# Reshaping a nanobody against a Bacillus acyl carrier protein

The target was an acyl carrier protein from Bacillus, one of a family of small helical proteins that ferry acyl chains between enzymes.

Target sequence: MEDSLSKAVLDIISSFDGVNIGSEQVDFNKQLINYGVDSITFIKIIVKIENEFKIEIDDSVLNQNSLSTIQNIVKYLKNNVHEGRI

The binder was a 118-residue nanobody, numbered here sequentially rather than by an antibody scheme.

Starting design: QVQLQESGGGLVQAGGSLRLSCAASAAISSFGFVGWYRQAPGKERAAAAAATGGGLAAAADSVKGRFTISRDNAKNTVYLQMNSLKPEDTAVYYCAAVRAGGGYTLYWGQGTQVTVSS

Predicted structure:
């Protein structure tokens, strides 16, 4: 997962204090909580993504815990952001 | 420019409750993020509770089950309901918000002191 969208998502997540993604061999399928993303940091990540990509992620999606890994976030954005922004 | 003003702080006995209010100069429906942060003496400012514009809310582990963030769009106000207060909750509490679609820049209030006596 090294396309420009994946890099943007990784940069967003790693920008927050307490997030420990490491510098090598990022596992996009690892649960975000295991990178140090607690529930408040998760909200901050979601809000930054919404602002960067100019979308609003419905709370029904968030309540299903469907965005719990880097891979899931990237997949969601590929399906929900208009072509030409990515 | 968004302005945020906290109120409702004060002195309260351990076990008591307080409700903090944060009045906004812009419609709070325009915020993709609202949050309450606190800074205890000698510590860094830390998030206590936060919510998305879509209504997903969370609280820090240290206050989970005791603090609840909410918003009232009609009153243009964000609330923090604080129950079962402990002396460790003594801090300056700050309201914070980010506009939807506007990058990730936090607007801050001036802070309100909460003091919990044993």
């Amino acid at each position: 997962m090294e396309d420009s969208l994946s890099k943007a998502v990784l940069d967003i997540i790693s920008s927050f204090d307490g997030v420990n993604i490491g510098s090598e061999q990022v596992d996009f399928n690892k649960q975000l909580i295991n990178y140090g993303v607690d529930s408040i940091t998760f909200i901050k990540i979601i809000v930054k993504i919404e602002n960067e990509f100019k979308i609003e992620i419905d709370d029904s999606v968030l309540n299903q815990n469907s965005l719990s890994t880097i891979q899931n976030i990237v997949k969601y954005l590929k399906n929900n952001v208009h072509e030409g922004r990515i | 420019q968004v302005q945020l003003q906290e109120s409702g702080g004060g002195l309260v006995q351990a076990g008591g409750s307080l409700r903090l209010s944060c009045a906004a100069s812009a419609a709070i429906s325009s915020f993709g993020f609202v949050g309450w942060y606190r800074q205890a003496p000698g510590k860094e400012r830390a998030a206590a509770a936060a919510a998305t514009g879509g209504g997903l809310a969370a609280a820090a582990d240290s206050v989970k089950g005791r603090f609840t963030i909410s918003r009232d769009n009609a009153k243009n106000t964000v609330y923090l309901q604080m129950n079962s207060l402990k002396p460790e909750d003594t801090a300056v509490y700050y309201c914070a918000a980010v506009r939807a679609g506007g990058g990730y820049t936090l607007y801050w209030g001036q802070g309100t002191q909460v003091t919990v006596s044993s």

The site was a largely helical face of the target, running from S39 to N51, with F16 and L62 alongside. Its hydrophobic residues, including I40, F42, I43 and V47, lay among polar ones such as K44 and K48. The nanobody met it with all three CDRs and part of its framework.

Every structure and outcome described here was computed, and none was measured. Each trial was made on, and compared with, the template, meaning the best design up to that point.

## Trial 1: F33→L + G55→K

The binder's F33, in CDR1, rested on the target's I43 and V47, while G55 in CDR2 had no lasting contact. The pair was predicted to impair binding severely and was dropped. No reliable pose emerged. Leucine may have covered the hydrophobic patch less well, or lysine may have strained the loop, but the two effects could not be separated.

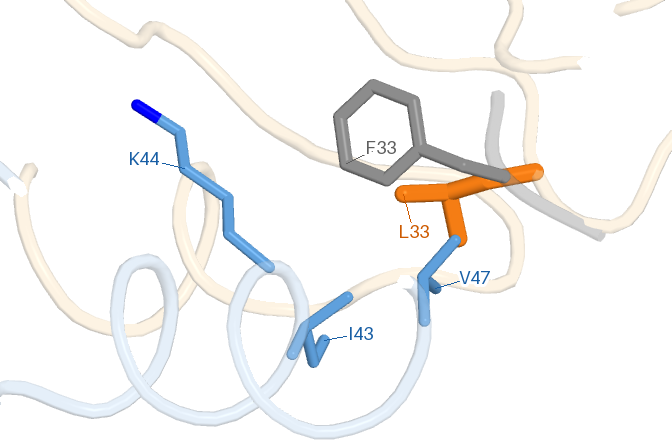
F33→L overlaid on the template's pose near I43, K44 and V47, with the old side chain gray, the new one orange and target residues blue. Dashes in these pictures mark polar contacts in a single prediction; the text counts only contacts that most of the models share.

## Trial 2: A50→M

A50, in the binder's CDR2, sat against the target's I43. Methionine underperformed in silico, and the template stood. The variant could not be placed with confidence, perhaps because a space suited to a methyl group had no room for a long side chain.

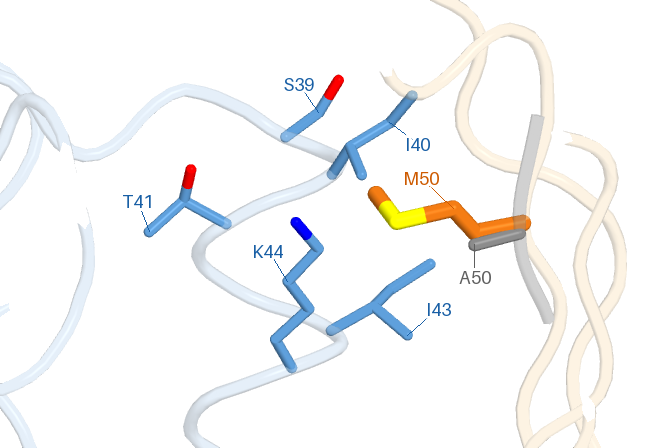
A50→M overlaid on the template's pose near target I40, I43 and K44.

## Trial 3: F33→Y + L56→E

F33 covered the target's I43 and V47, and L56 in CDR2 lay against F42, I43 and L62. Together the substitutions were predicted to destabilize the complex greatly, and neither was kept. The binding mode became uncertain. A carboxylate among three hydrophobic residues would be costly to bury, although this trial alone could not assign blame.

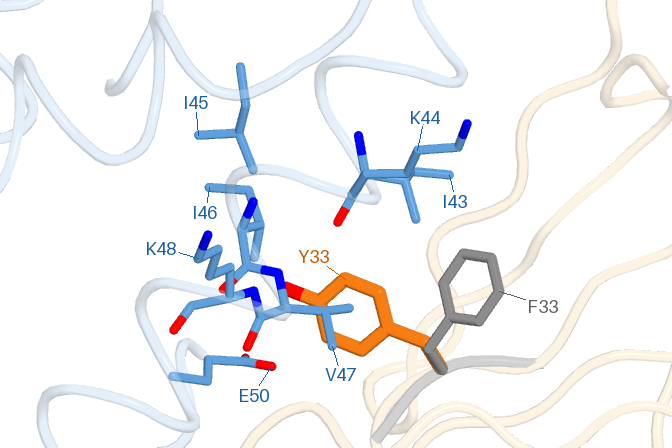
F33→Y overlaid on the template's pose near target I43, K44 and V47.

## Trial 4: T52→L + Y104→W

T52 in CDR2 touched the target's I43, and Y104 in CDR3 lay across F16, K44, V47 and K48. The variant underperformed badly in silico and was set aside. It gave no dependable pose. Both side chains had grown and lost a hydroxyl, so either could have been responsible.

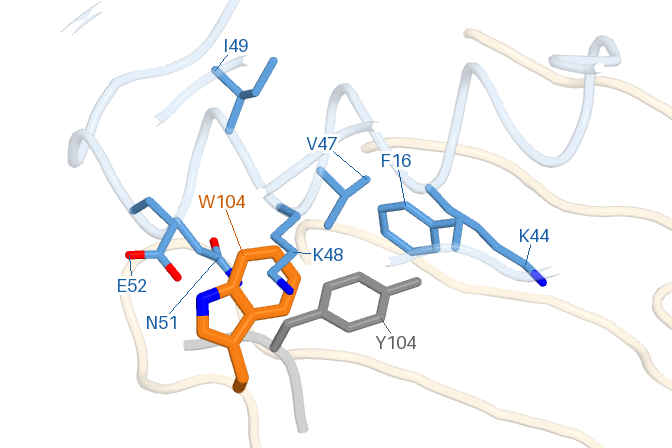
Y104→W overlaid on the template's pose near target F16, K44, V47 and K48.

## Trial 5: L56→V + G101→P

L56 leaned on the target's F42, I43 and L62, while the backbone of G101 in CDR3 hydrogen-bonded to N51. A large loss of binding was predicted, leaving the template in place. No convincing complex formed in the model. Valine shortens the side chain's reach, and proline removes a backbone NH and stiffens the loop, so either might have hurt.

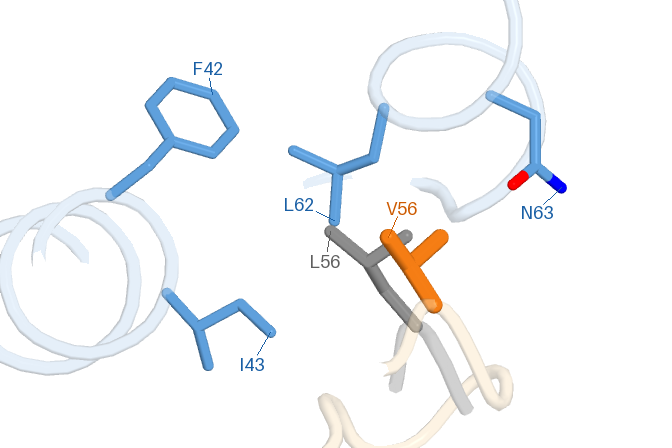
L56→V beside target F42, I43 and L62.

## Trial 6: T52→I

Here the binder's T52, which touched the target's I43, was replaced on its own. Isoleucine was predicted to impair binding and was not retained. Its pose was unreliable. A hydrophobic neighbor evidently did not guarantee that a greasier side chain would help, and the added bulk or the missing hydroxyl may have mattered.

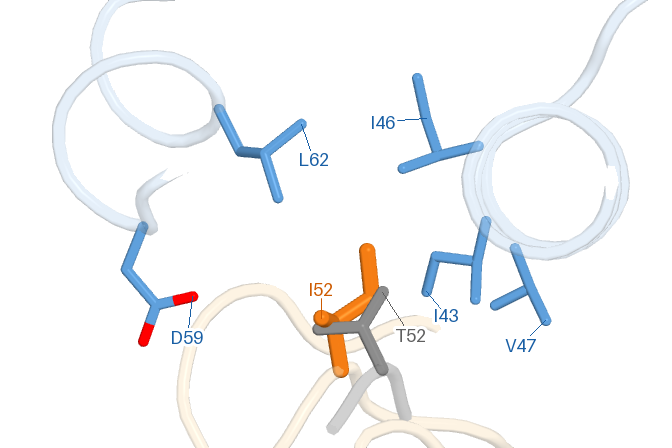
T52→I among target I43, I46, V47, D59 and L62.

## Trial 7: G53→D

G53 in CDR2 made no persistent contact with the target. Aspartate was predicted to destabilize the complex markedly, so glycine stayed. The nanobody no longer had a well-defined position. Direct contacts did not explain this, though the negative charge or a change in loop shape might.

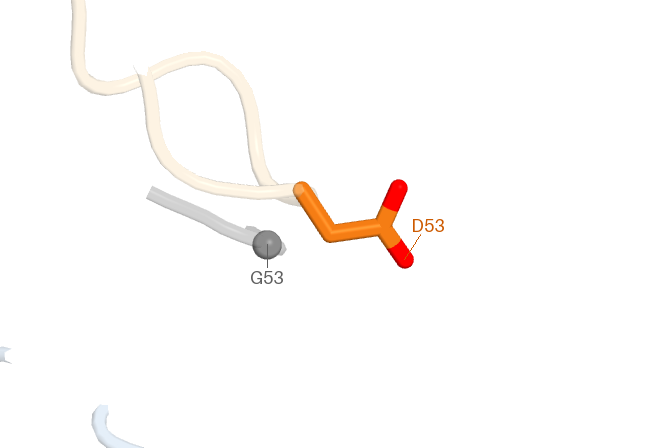
G53→D overlaid on the template's pose, with no target residue near enough to draw.

## Trial 8: F33→Y

This time only F33, the ring over the target's I43 and V47, was changed. The variant performed about as well as the template in silico and did not replace it. Tyrosine kept those contacts and added K44, while framework Y37 lost its hydrogen bond to that lysine, possibly an even trade. This tolerance pointed to L56→E as the likelier problem in trial 3.

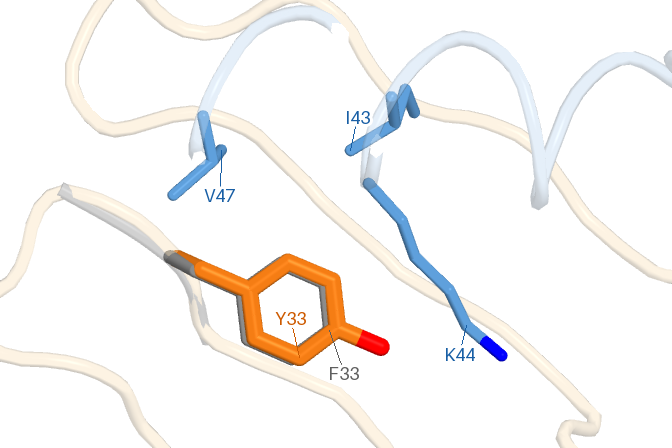
F33→Y beside target I43, K44 and V47.

## Trial 9: Y104→W

The binder's Y104, spanning the target's F16, K44, V47 and K48, was now substituted alone. Tryptophan was predicted to improve binding, and this variant became the template.

W104 kept the same partners, and F33 gained contact with K44, although V98 left V47 and G103 lost its backbone hydrogen bond to N51. The broader indole probably covered the hydrophobic residues and the aliphatic stems of the lysines more fully. In hindsight, T52→L was the likely liability in trial 4.

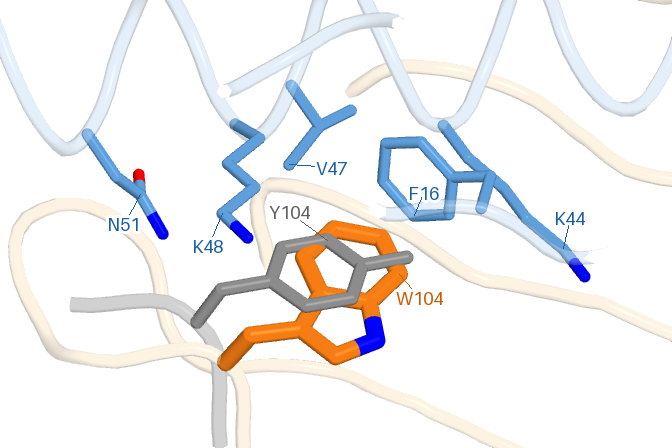
Y104→W against target F16, K44, V47 and K48.

## Trial 10: G101→T + G102→S

In the new template, both CDR3 glycines hydrogen-bonded through their backbones to the target's N51, and G101 also reached K54. The pair underperformed by a wide margin in silico and was discarded. No trustworthy pose remained. The turn may have needed backbone angles that glycine adopts easily, at one position or both.

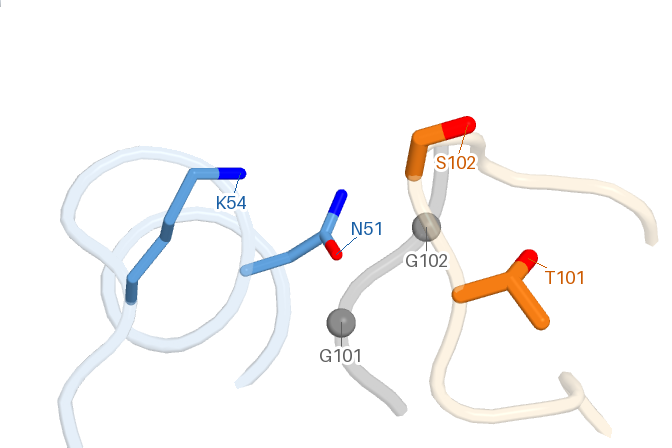
G101→T + G102→S near target N51 and K54.

## Trial 11: L56→Y

The binder's L56 still occupied the patch formed by the target's F42, I43 and L62. Tyrosine was predicted to stabilize the complex and was carried forward with W104.

Y56 held those contacts and extended to N63. Its ring probably preserved the hydrophobic packing while its polar tip suited the edge of the patch. That reading also fitted the poor showing of the variants carrying a short valine or charged glutamate here.

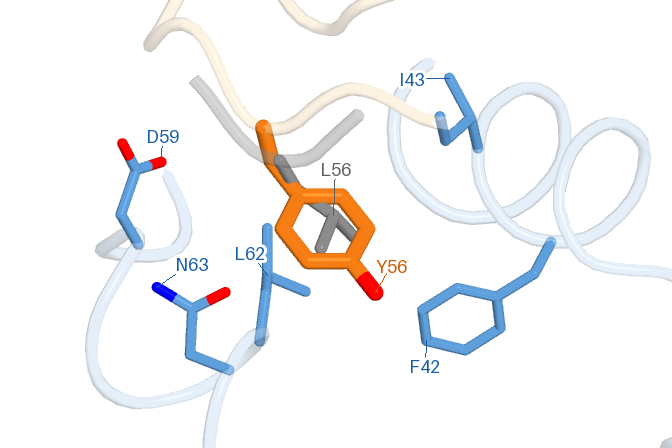
L56→Y among target F42, I43, L62 and N63.

## Trial 12: F33→G

F33 now contacted the target's I43, K44 and V47. Removing its side chain was predicted to impair binding drastically, and phenylalanine was retained. The model found no settled pose. With tyrosine tolerated and glycine not, an aromatic ring seemed to supply important packing at the center of the site.

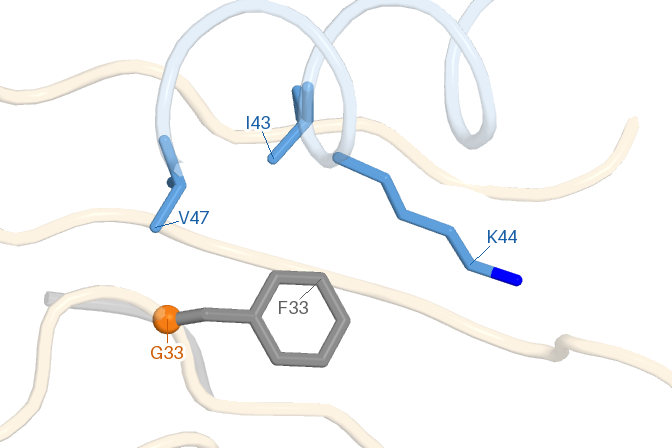
F33→G overlaid on the template's pose near target I43, K44 and V47.

## Trial 13: G32→P

G32 in CDR1 only grazed the target's V47. The proline variant underperformed in silico and went no further. P32 did settle against V47, and A50 picked up I40, but R99, G101 and G102 all lost their backbone hydrogen bonds to N51. The local gain apparently came at the expense of CDR3's placement.

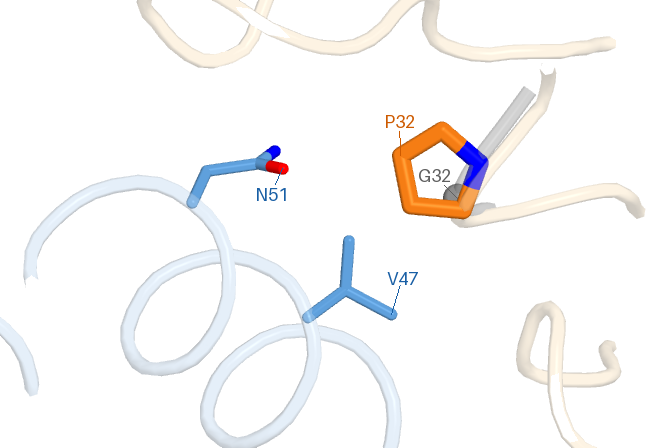
G32→P near target V47 and N51.

## Trial 14: G101→S

The backbone of the binder's G101 was hydrogen-bonded to the target's N51. Serine was predicted to destabilize the complex, so the template was unchanged. S101 made no lasting contact, and R99 and G102 also let go of N51, although A50 gained I40. Every variant that replaced G101 had fared poorly, suggesting that even a small side chain disturbed this turn.

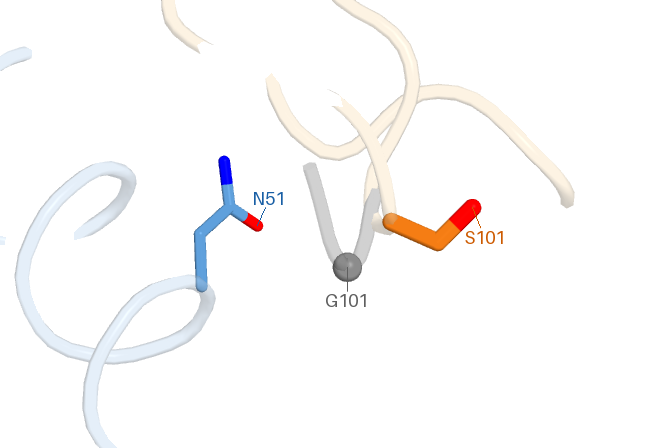
G101→S near target N51.

## Trial 15: T52→V

By now the binder's T52 touched both I43 and V47 on the target. Valine was predicted to impair binding sharply and was rejected. It yielded no credible pose. Since valine is nearly the same shape as threonine, lost polarity looked a better explanation than bulk, consistent with the leucine and isoleucine variants.

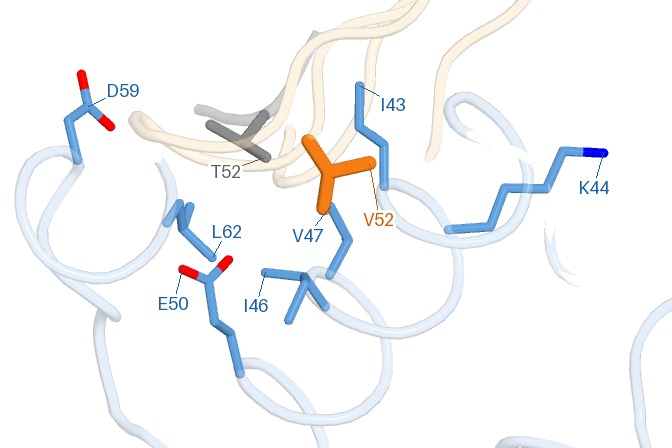
T52→V overlaid on the template's pose near target I43, V47, E50 and D59.

## Trial 16: T52→K + G53→S

T52 lay against the target's I43 and V47, and its neighbor G53 had no stable partner. The pair outperformed the template in silico, and both substitutions were carried forward.

K52 ran along I46 and L62, formed salt bridges with E50 and D59, and hydrogen-bonded to the backbone of I57. S53 made no steady contact. Elsewhere, Y56 gained a backbone hydrogen bond to D59, A50 shifted from I43 to I40, and G103 replaced G102 as a partner of N51. Lysine's nonpolar stem and charged tip plausibly matched a hydrophobic approach to an acidic patch, but without either single substitution on this template, the credit belonged to the pair.

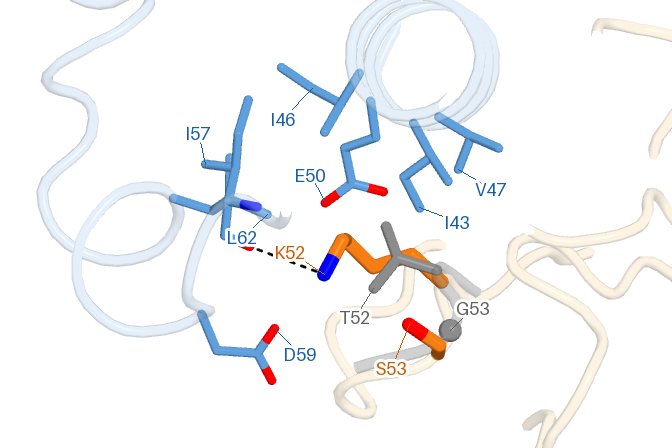
T52→K + G53→S with target I46, E50, I57, D59 and L62.

## Trial 17: G102→N

G102 in CDR3 now only brushed the target's N51. Asparagine was predicted to leave binding essentially unchanged and was not adopted. Its contact with N51 was equally marginal. This position seemed more forgiving than 101, though asparagine is also unusually good at taking glycine-like backbone angles.

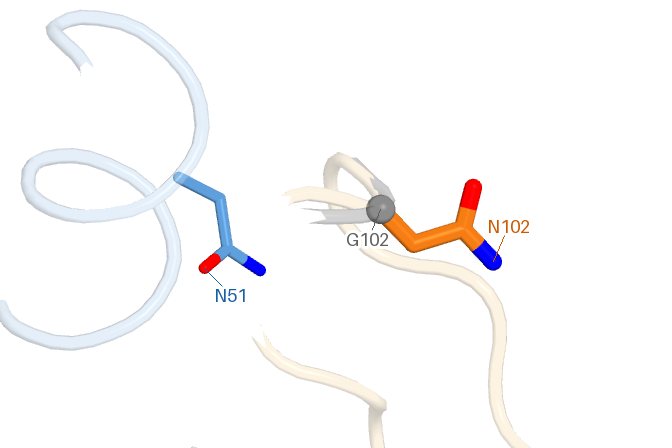
G102→N near target N51.

## Trial 18: A100→Y

A100, also in CDR3, made only glancing contact with the target's N51. Tyrosine underperformed in silico, and alanine stayed. The ring merely skimmed E50 and N51, adding bulk without finding a surface to cover. The contacts offered no clear cause for the decline.

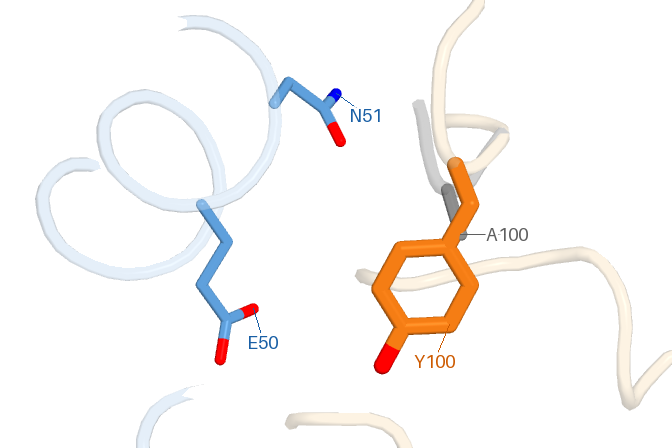
A100→Y near target E50 and N51.

## Trial 19: K52→Y

The binder's K52 lay along the target's I46 and L62 and bonded to E50, D59 and the I57 backbone. Tyrosine was predicted to destabilize the complex severely and was not kept. No pose could be assigned with confidence. A rigid, neutral ring could not form the salt bridges and may not have fitted, supporting a real role for lysine in trial 16.

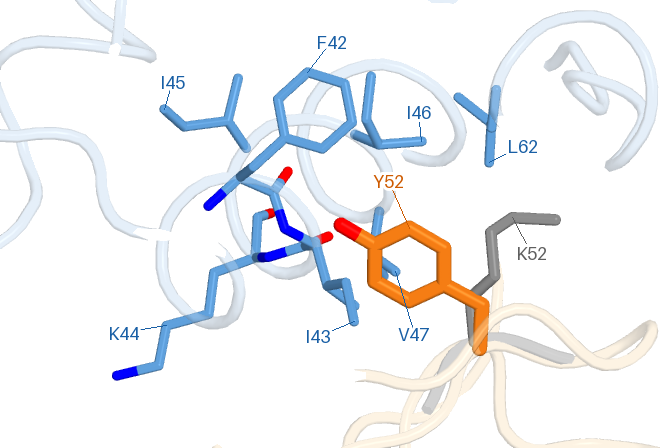
K52→Y overlaid on the template's pose near target I43, I46, V47 and L62.

## The final design

The best design came from trial 16 and carried T52→K + G53→S + L56→Y + Y104→W. It far outperformed the starting design in silico, and its interface was modelled with confidence.

Final sequence: QVQLQESGGGLVQAGGSLRLSCAASAAISSFGFVGWYRQAPGKERAAAAAAKSGGYAAAADSVKGRFTISRDNAKNTVYLQMNSLKPEDTAVYYCAAVRAGGGWTLYWGQGTQVTVSS

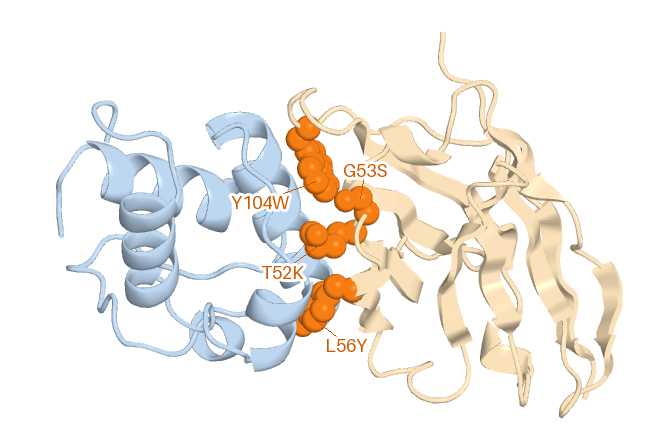
The whole final complex, with the target pale blue, the binder pale orange and the side chains that differ from the start as orange spheres.

## What this target wants from a binder

The predictions favored three aromatic side chains across the target's helical face: phenylalanine or tyrosine at binder position 33 over I43, K44 and V47; tyrosine at 56 over F42, I43, L62 and N63; and tryptophan at 104 over F16, K44, V47 and K48. At 52 they favored lysine, tested alongside S53, reaching past I46 and L62 to the acidic E50 and D59.

Around these, the modelled interface used small residues, with A47 and A50 against the target's I40 and A58 against S39, plus a hydrogen bond from Y37 to K44. CDR3 held N51 through the backbones of R99, G101 and G103, with glycine preferred at 101.

The predictions argued against nonpolar or aromatic replacements at 52, loss of the ring at 33, bulky residues at 50 or 100, proline at 32, and aspartate at 53 or, less certainly, glutamate at 56.